Student: The target is a DUF551 domain-containing protein from Corynebacterium.

Target sequence: MAVFDFDAWAEATKKIPREYIAAALNAVVDRKKAIDLEPQVFAQRNEAAKIYHSAAPHEEHDGVIVWVDPIADFAAYPTGFEVTHLGKRWANISQDVATGEPGVDEAWQEIEPEEVPSE

Starting minibinder sequence: QKITDESLEKLFIEQMKDPERRKIHKKFMENGYDPEYREKLIEEIKKMPPEEQMKLVYFVVYLLQIVLERLLNQ

Here is the predicted structure of the unmutated complex.
């Protein structure tokens, strides 16, 4: 579903059977707890990935790490990391590690190479 | 994924047979929540021979998963 319809959801809640009201409330509370914890989860995944890439062997193209399909989430690319892939430079603009391929995964934004001043 | 959680755990258990890894484990469980401690650990990893760096990286990544799980269950 591309867009959440709150009014439809609110109307549907009027039909929740009495015996399920507590469970329905708990489901919403659990969802909010998960959302509230997202910054900590993202920070943890970014830290694991930073540790991994501090030691993992890599190839470089013009001083930029060549993107490699991550072997696991801890090998994905932290927020703000730059890679080269398919002749382009990409930055992870999301708040989480980027697990997908630059150009496919929306976490990656193509960036322009820094222009070198005349000289 | 190409490395499973099961594979990572197996590597961790094998490394815990080493007394030096057990010392790191104890210190990490006491200090691993501290970003400054983790940055110091990265600096120590970078000083190691290349073949040893990746072994410790896998060990520490697993420890981070344990620490996060504890925080989320508090």

Tutor: Every structure and effect on binding discussed here comes from prediction, not from laboratory measurement.

Student: In binder helix 4, Met54 rests against target Tyr52, Ala55 and Ala56, while Val60 grazes target Ile51. True or false: M54L/V60Q strengthens binding.

Tutor: False; predicted binding gets much weaker, and the variant has no reliable placement on the target. Branched leucine may fit poorly where flexible methionine sat, but either substitution could be responsible.

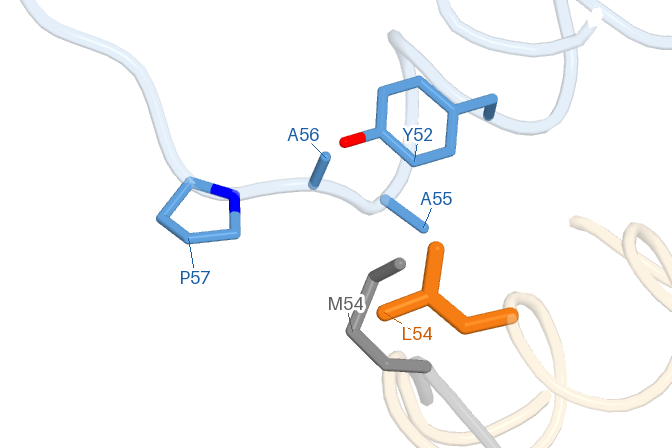
M54L beside target Tyr52, Ala55, Ala56 and Pro57, with the old side chain gray, the new one orange and target residues blue. Only one of the repeated predictions is pictured each time, with dashes for its possible hydrogen bonds; only those that persist from model to model count as bonds in the text.

Student: Say whether M54R, changing only that methionine against target Tyr52, Ala55 and Ala56, raises binding.

Tutor: It doesn't; it lowers predicted binding, and the docking becomes uncertain. Arginine is long and flexible too, but its charge probably suits this largely nonpolar patch badly.

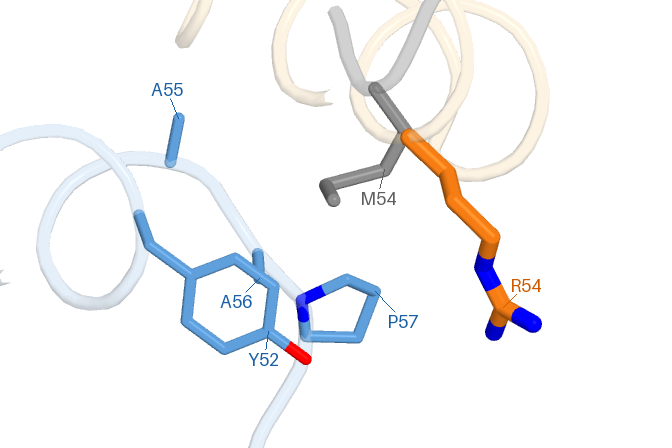
M54R near target Tyr52, Ala55, Ala56 and Pro57.

Student: Next door, binder Gln53 leans on target Ala55. Where does Q53R stand relative to the parent sequence?

Tutor: Far ahead in predicted binding, so it becomes the parent sequence. Arg53 leans on the same alanine, which leaves the gain unexplained by contacts. Added positive charge may suit this acidic target.

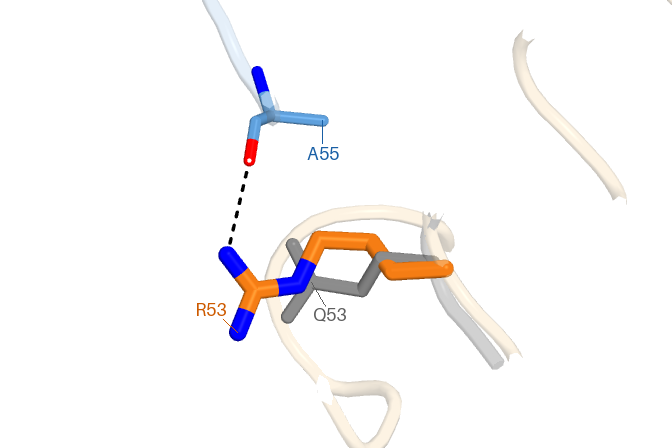
Q53R beside target Ala55.

Student: Back to binder Met54, on target Tyr52, Ala55 and Ala56. Statement: M54S would impair recognition of the target. True?

Tutor: True, recognition is predicted to suffer badly. No convincing complex emerges. Small, polar serine presumably cannot cover the surface that methionine does.

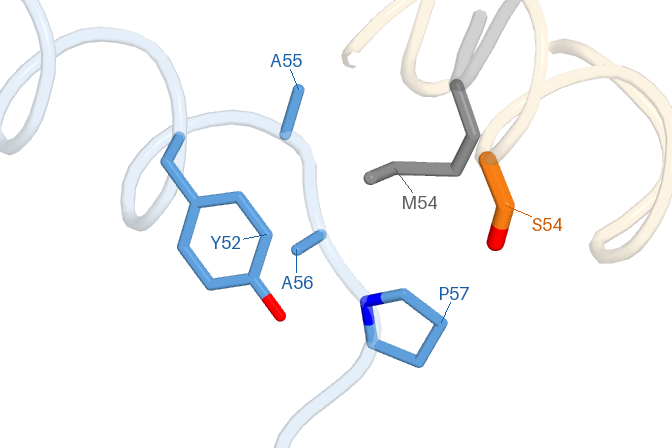
M54S with target Tyr52, Ala55, Ala56 and Pro57.

Student: M54N/L72M replaces that same methionine along with Leu72, which brushes target Val41 from farther along helix 4. How does binding shift, if at all?

Tutor: It shifts sharply downward in the prediction, with no trustworthy arrangement to inspect. Given the earlier variants, short, polar Asn54 is the likelier cause, though the binder's Met72 may contribute.

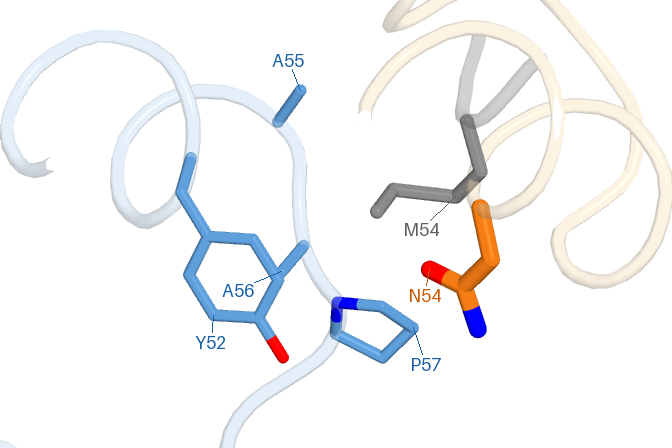
M54N alongside target Tyr52, Ala55, Ala56 and Pro57.

Student: Leu68, in binder helix 4, lies against target Val41 and Gln44. True or false: L68Q strengthens binding.

Tutor: True, predicted binding improves, and L68Q joins Q53R in the parent sequence. Gln68 hydrogen-bonds through its side chain to the backbone of target Gln44, and through its backbone to that residue's side chain. Binder Leu72 also settles against target Gln40 and Val41. The polar pairing plausibly outweighs packing lost elsewhere, including that of binder Met54 on target Ala55.

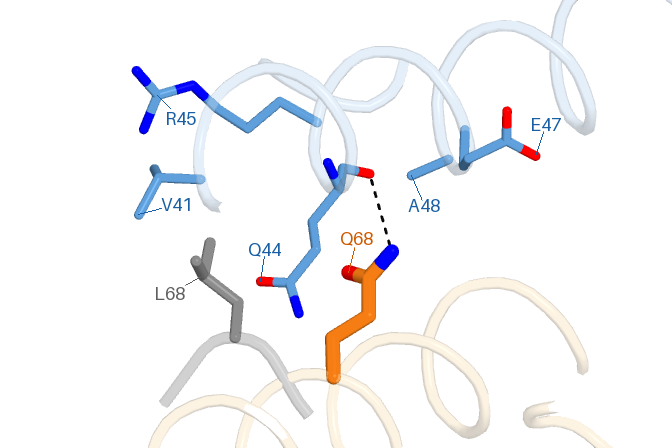
L68Q among target Val41, Gln44, Arg45, Glu47 and Ala48.

Student: In binder helix 3, Ile42 contacts target Ile51, and Lys46 contacts target Ser54. Say whether I42S/K46Q raises binding.

Tutor: It doesn't; computed binding drops. Gln46 gains a hydrogen bond to target Ser54, but Ser42 leaves target Ile51 and only skims Ser54. The lost hydrophobic contact may cost more than the bond returns, although the substitutions aren't separated.

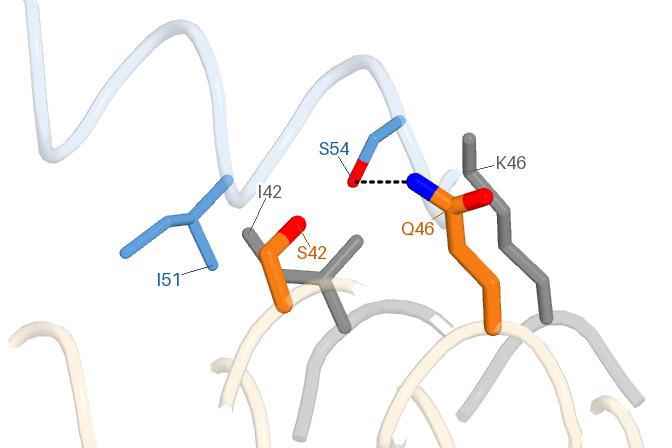
I42S/K46Q beside target Ile51 and Ser54.

Student: I42V/Q68L changes binder Ile42, on target Ile51, and binder Gln68, bonded to target Gln44. Where does it stand against the parent sequence?

Tutor: Behind it, as modelled. Val42 still reaches target Ile51, while Leu68 touches target Gln44 without the hydrogen bonds. Undoing the earlier gain at position 68 is the likeliest explanation.

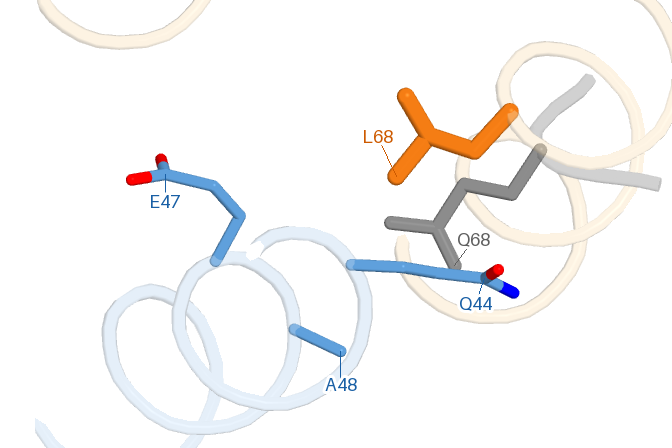
Q68L near target Gln44, Glu47 and Ala48.

Student: Binder Lys46 lies along target Ser54. Statement: K46L would impair recognition. True?

Tutor: True, predicted recognition is impaired. Leu46 makes only glancing contact with target Ser54 and Ala55, and binder Arg53 loses a hydrogen bond that it makes to the Ala55 backbone in the parent sequence. Lysine's reach and polar tip may better suit this spot.

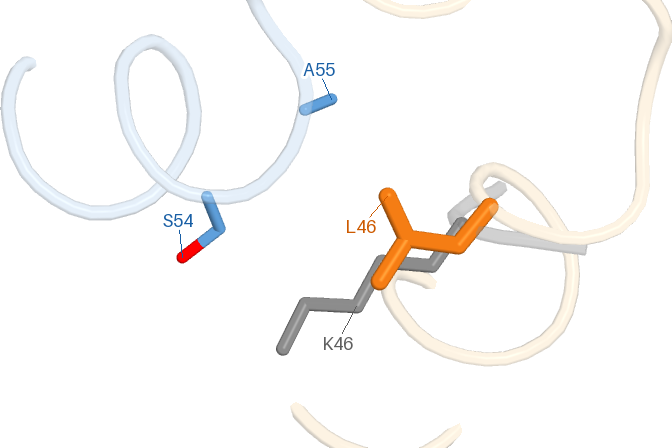
K46L beside target Ser54 and Ala55.

Student: Binder Met54 now sits against target Tyr52, Ala56 and Pro57. How does binding shift, if at all, with M54F?

Tutor: Predicted binding shifts downward. Phe54 keeps target Ala56 and Pro57 but loses Tyr52, and binder Arg53 loses its hydrogen bond. Being hydrophobic seems insufficient here; a rigid ring probably cannot follow the surface as methionine does.

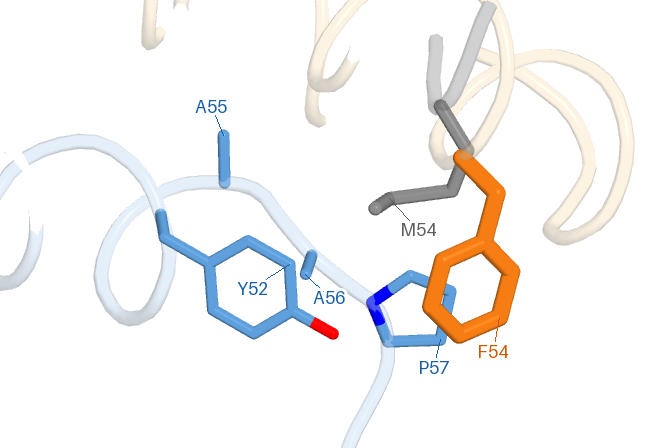
M54F with target Tyr52, Ala55, Ala56 and Pro57.

Student: Lys2, in the binder's opening loop, forms a salt bridge with target Asp69, bonds to the Pro70 backbone and touches Ile71. Binder Gln68 pairs with target Gln44. True or false: K2F/Q68T strengthens binding.

Tutor: False; modelled binding gets much weaker. Phe2 finds no lasting contact, and binder Ile3 loses its backbone hydrogen bond with target Ile71. Thr68 still bonds to target Gln44, though no longer to its backbone. A loosened loop is a plausible cause, but both substitutions may matter.

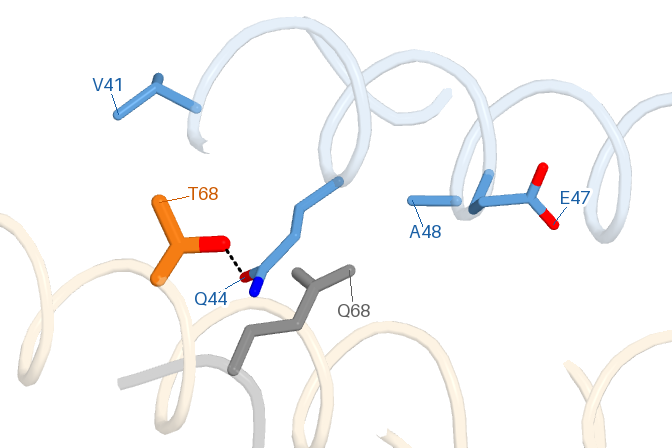
Q68T among target Val41, Gln44, Glu47 and Ala48.

Student: Tyr58, in binder helix 4, presses against target Ile71 and Phe74. Say whether Y58A raises binding.

Tutor: It doesn't; it greatly lowers predicted binding. Ala58 has no stable hold on the target, and binder Ile3 also parts from target Phe74. Removing the ring probably leaves a gap in this hydrophobic cluster.

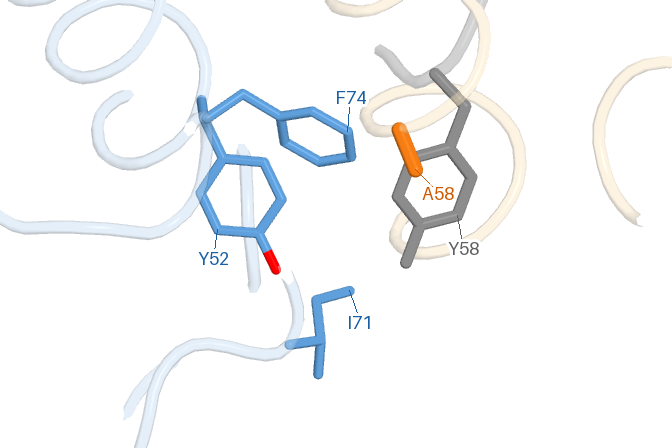
Y58A near target Tyr52, Ile71 and Phe74.

Student: Y58L replaces that same tyrosine on target Ile71 and Phe74. Where does this variant stand?

Tutor: About level with the parent sequence in predicted binding, so Tyr58 stays. Leu58 gives up target Ile71 but keeps Phe74. Compared with alanine, this suggests that nonpolar bulk matters more than the ring or hydroxyl itself.

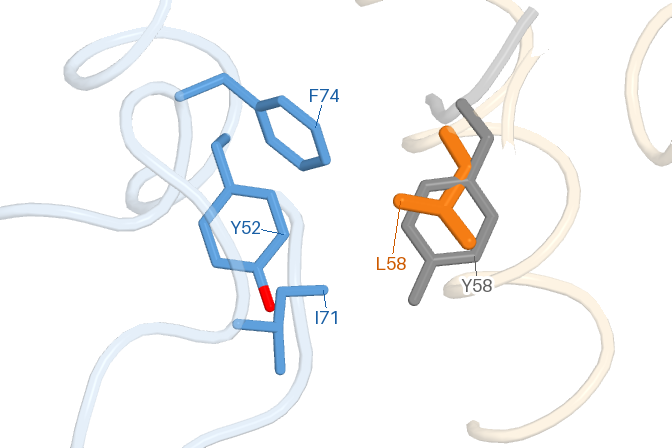
Y58L near target Tyr52, Ile71 and Phe74.

Student: Consider binder Gln68 again, hydrogen-bonded to target Gln44. Statement: Q68E would impair recognition. True?

Tutor: True, and the predicted loss is large. Glu68 forms a salt bridge with target Arg45 but abandons Gln44, while binder Leu72 loses target Gln40 and Gln44. Glutamate resembles glutamine in shape but cannot donate a hydrogen bond to a backbone carbonyl, which may be the decisive difference.

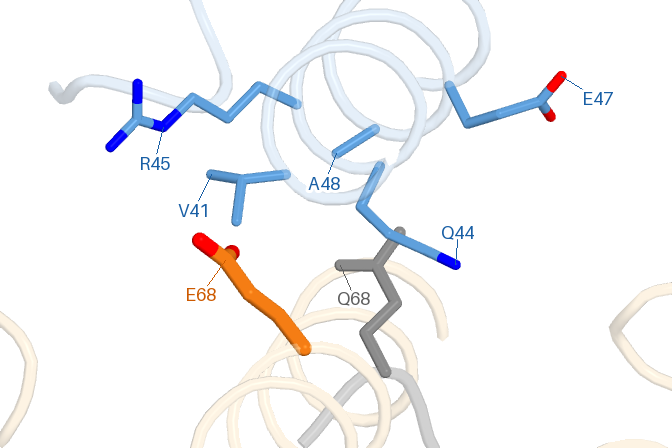
Q68E among target Val41, Gln44, Arg45, Glu47 and Ala48.

Student: Gln1, at the binder's tip, only brushes target Ile71. How does binding shift, if at all, with Q1W?

Tutor: It shifts far downward in the prediction. Trp1 touches just as lightly, but binder Lys2 and Ile3 lose their hydrogen bonds to the backbone of target Pro70 and Ile71, and binder Arg53 loses its own. The bulky ring may displace the loop while adding little contact.

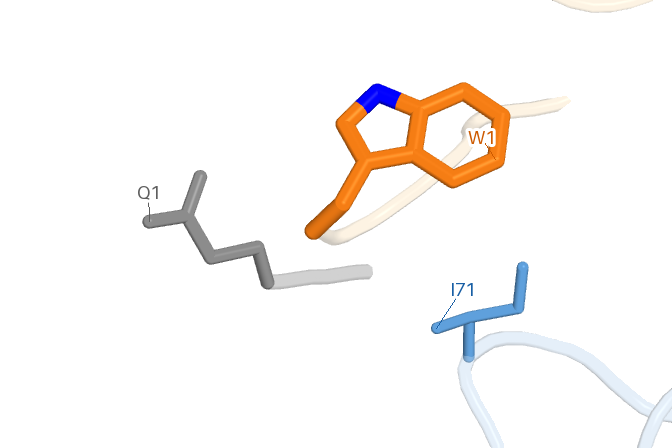
Q1W beside target Ile71.

Student: Val61, in binder helix 4, meets target Phe74. True or false: V61A strengthens binding.

Tutor: False; binding is predicted to get much weaker. Ala61 still meets that ring, yet binder Lys46 leaves target Ser54, and binder Arg53 and Gln68 lose hydrogen bonding. The smaller side chain may let the helix settle differently, disturbing distant contacts.

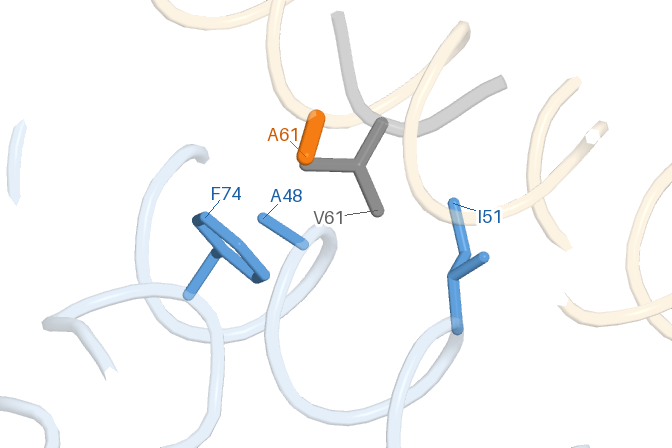
V61A with target Ala48, Ile51 and Phe74.

Student: Leu8, in binder helix 1, also contacts target Phe74, and binder Ile42 rests on target Ile51. Say whether L8H/I42V raises binding.

Tutor: It does, according to the prediction, and both substitutions enter the parent sequence. His8 and Val42 keep the same partners, and binder Leu64 gains contact with target Glu47. Histidine's ring may suit the phenylalanine, but the contacts explain little, and neither substitution can take the credit alone.

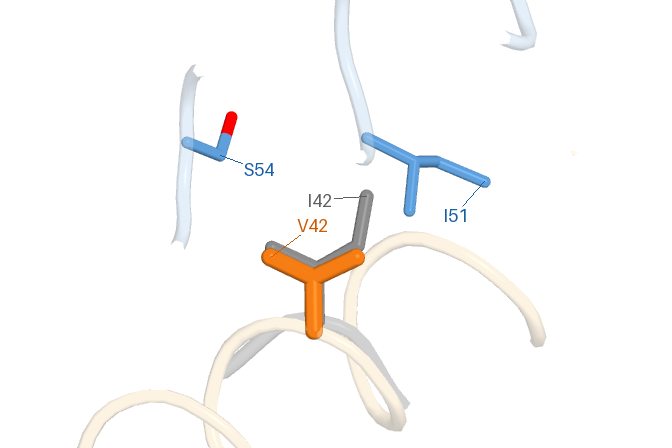
I42V beside target Ile51 and Ser54.

Student: Binder Tyr58 still contacts target Ile71 and Phe74. Where does Y58L stand relative to this new parent sequence?

Tutor: Roughly level again in computed binding, and it isn't kept. Leu58 holds target Phe74 without Ile71. Binder helix 3 gains contacts with target Ile51, Ser54 and Ala55, perhaps offsetting the hydrogen bond that binder Arg53 loses.

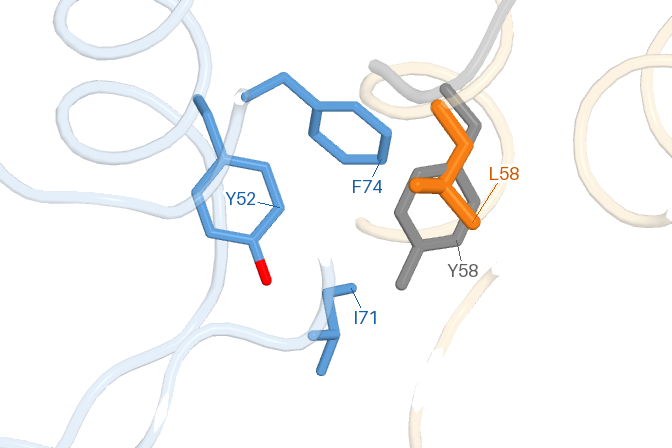
Y58L alongside target Tyr52, Ile71 and Phe74.

Student: Binder Gln1 grazes target Ile71, and Lys2 now only skims target Pro70 and Ile71. Statement: Q1F/K2G would impair recognition. True?

Tutor: True, recognition is expected to weaken. Phe1 makes no persistent contact, and Gly2 just brushes target Ile71. Such small contact changes hardly explain the drop; glycine's flexibility or the lost positive charge might contribute.

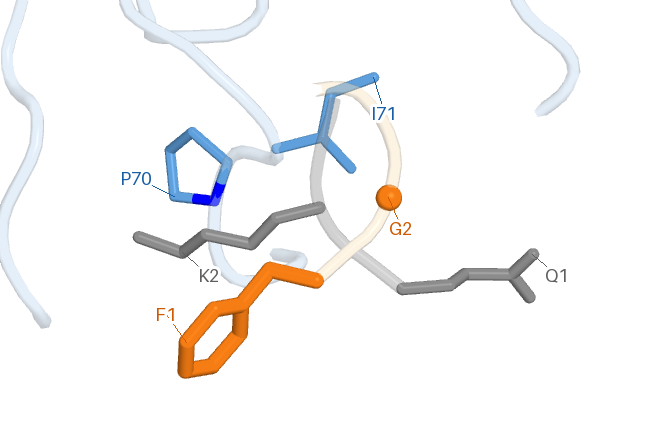
Q1F/K2G beside target Pro70 and Ile71.

Student: Which design comes out best overall?

Tutor: The one carrying L8H/I42V/Q53R/L68Q, predicted to bind far better than the start, with a confidently modelled interface.

Final sequence: QKITDESHEKLFIEQMKDPERRKIHKKFMENGYDPEYREKLVEEIKKMPPEERMKLVYFVVYLLQIVQERLLNQ

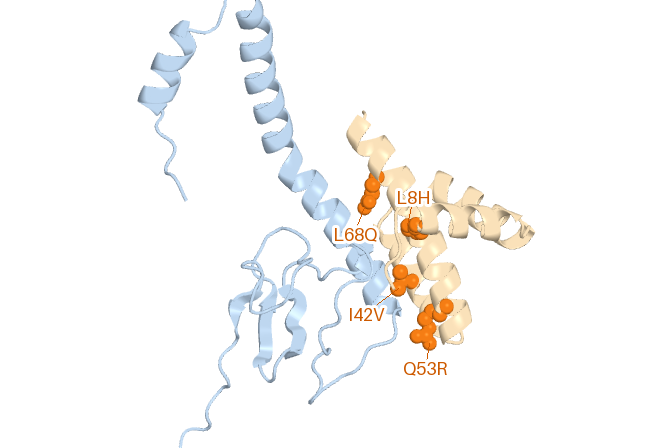
The final complex, with the target pale blue, the binder pale orange and side chains that differ from the start as orange spheres.

Student: What does this target want from a binder?

Tutor: The predictions favor close packing around target Phe74, supplied by binder Ile3, His8, Tyr58 and Val61. Position 58 takes tyrosine or leucine, but alanine is costly there and at 61. Against target Tyr52, Ala56 and Pro57, they favor flexible, nonpolar methionine at binder position 54; every variant replacing it falls behind.

They also favor particular polar residues on the binder: arginine at 53 by the backbone of target Ala55, lysine at 46 by target Ser54, and glutamine at 68 to pair with target Gln44. Glutamate at 68 is one to avoid, despite its salt bridge. Binder position 42 appears to want a branched nonpolar side chain against target Ile51.

Finally, the predictions favor preserving the opening loop, where binder Ile3 pairs backbone to backbone with target Ile71. Every variant with an aromatic residue at binder position 1 or 2 fares worse, so even a position that hardly touches the target may not be free to change.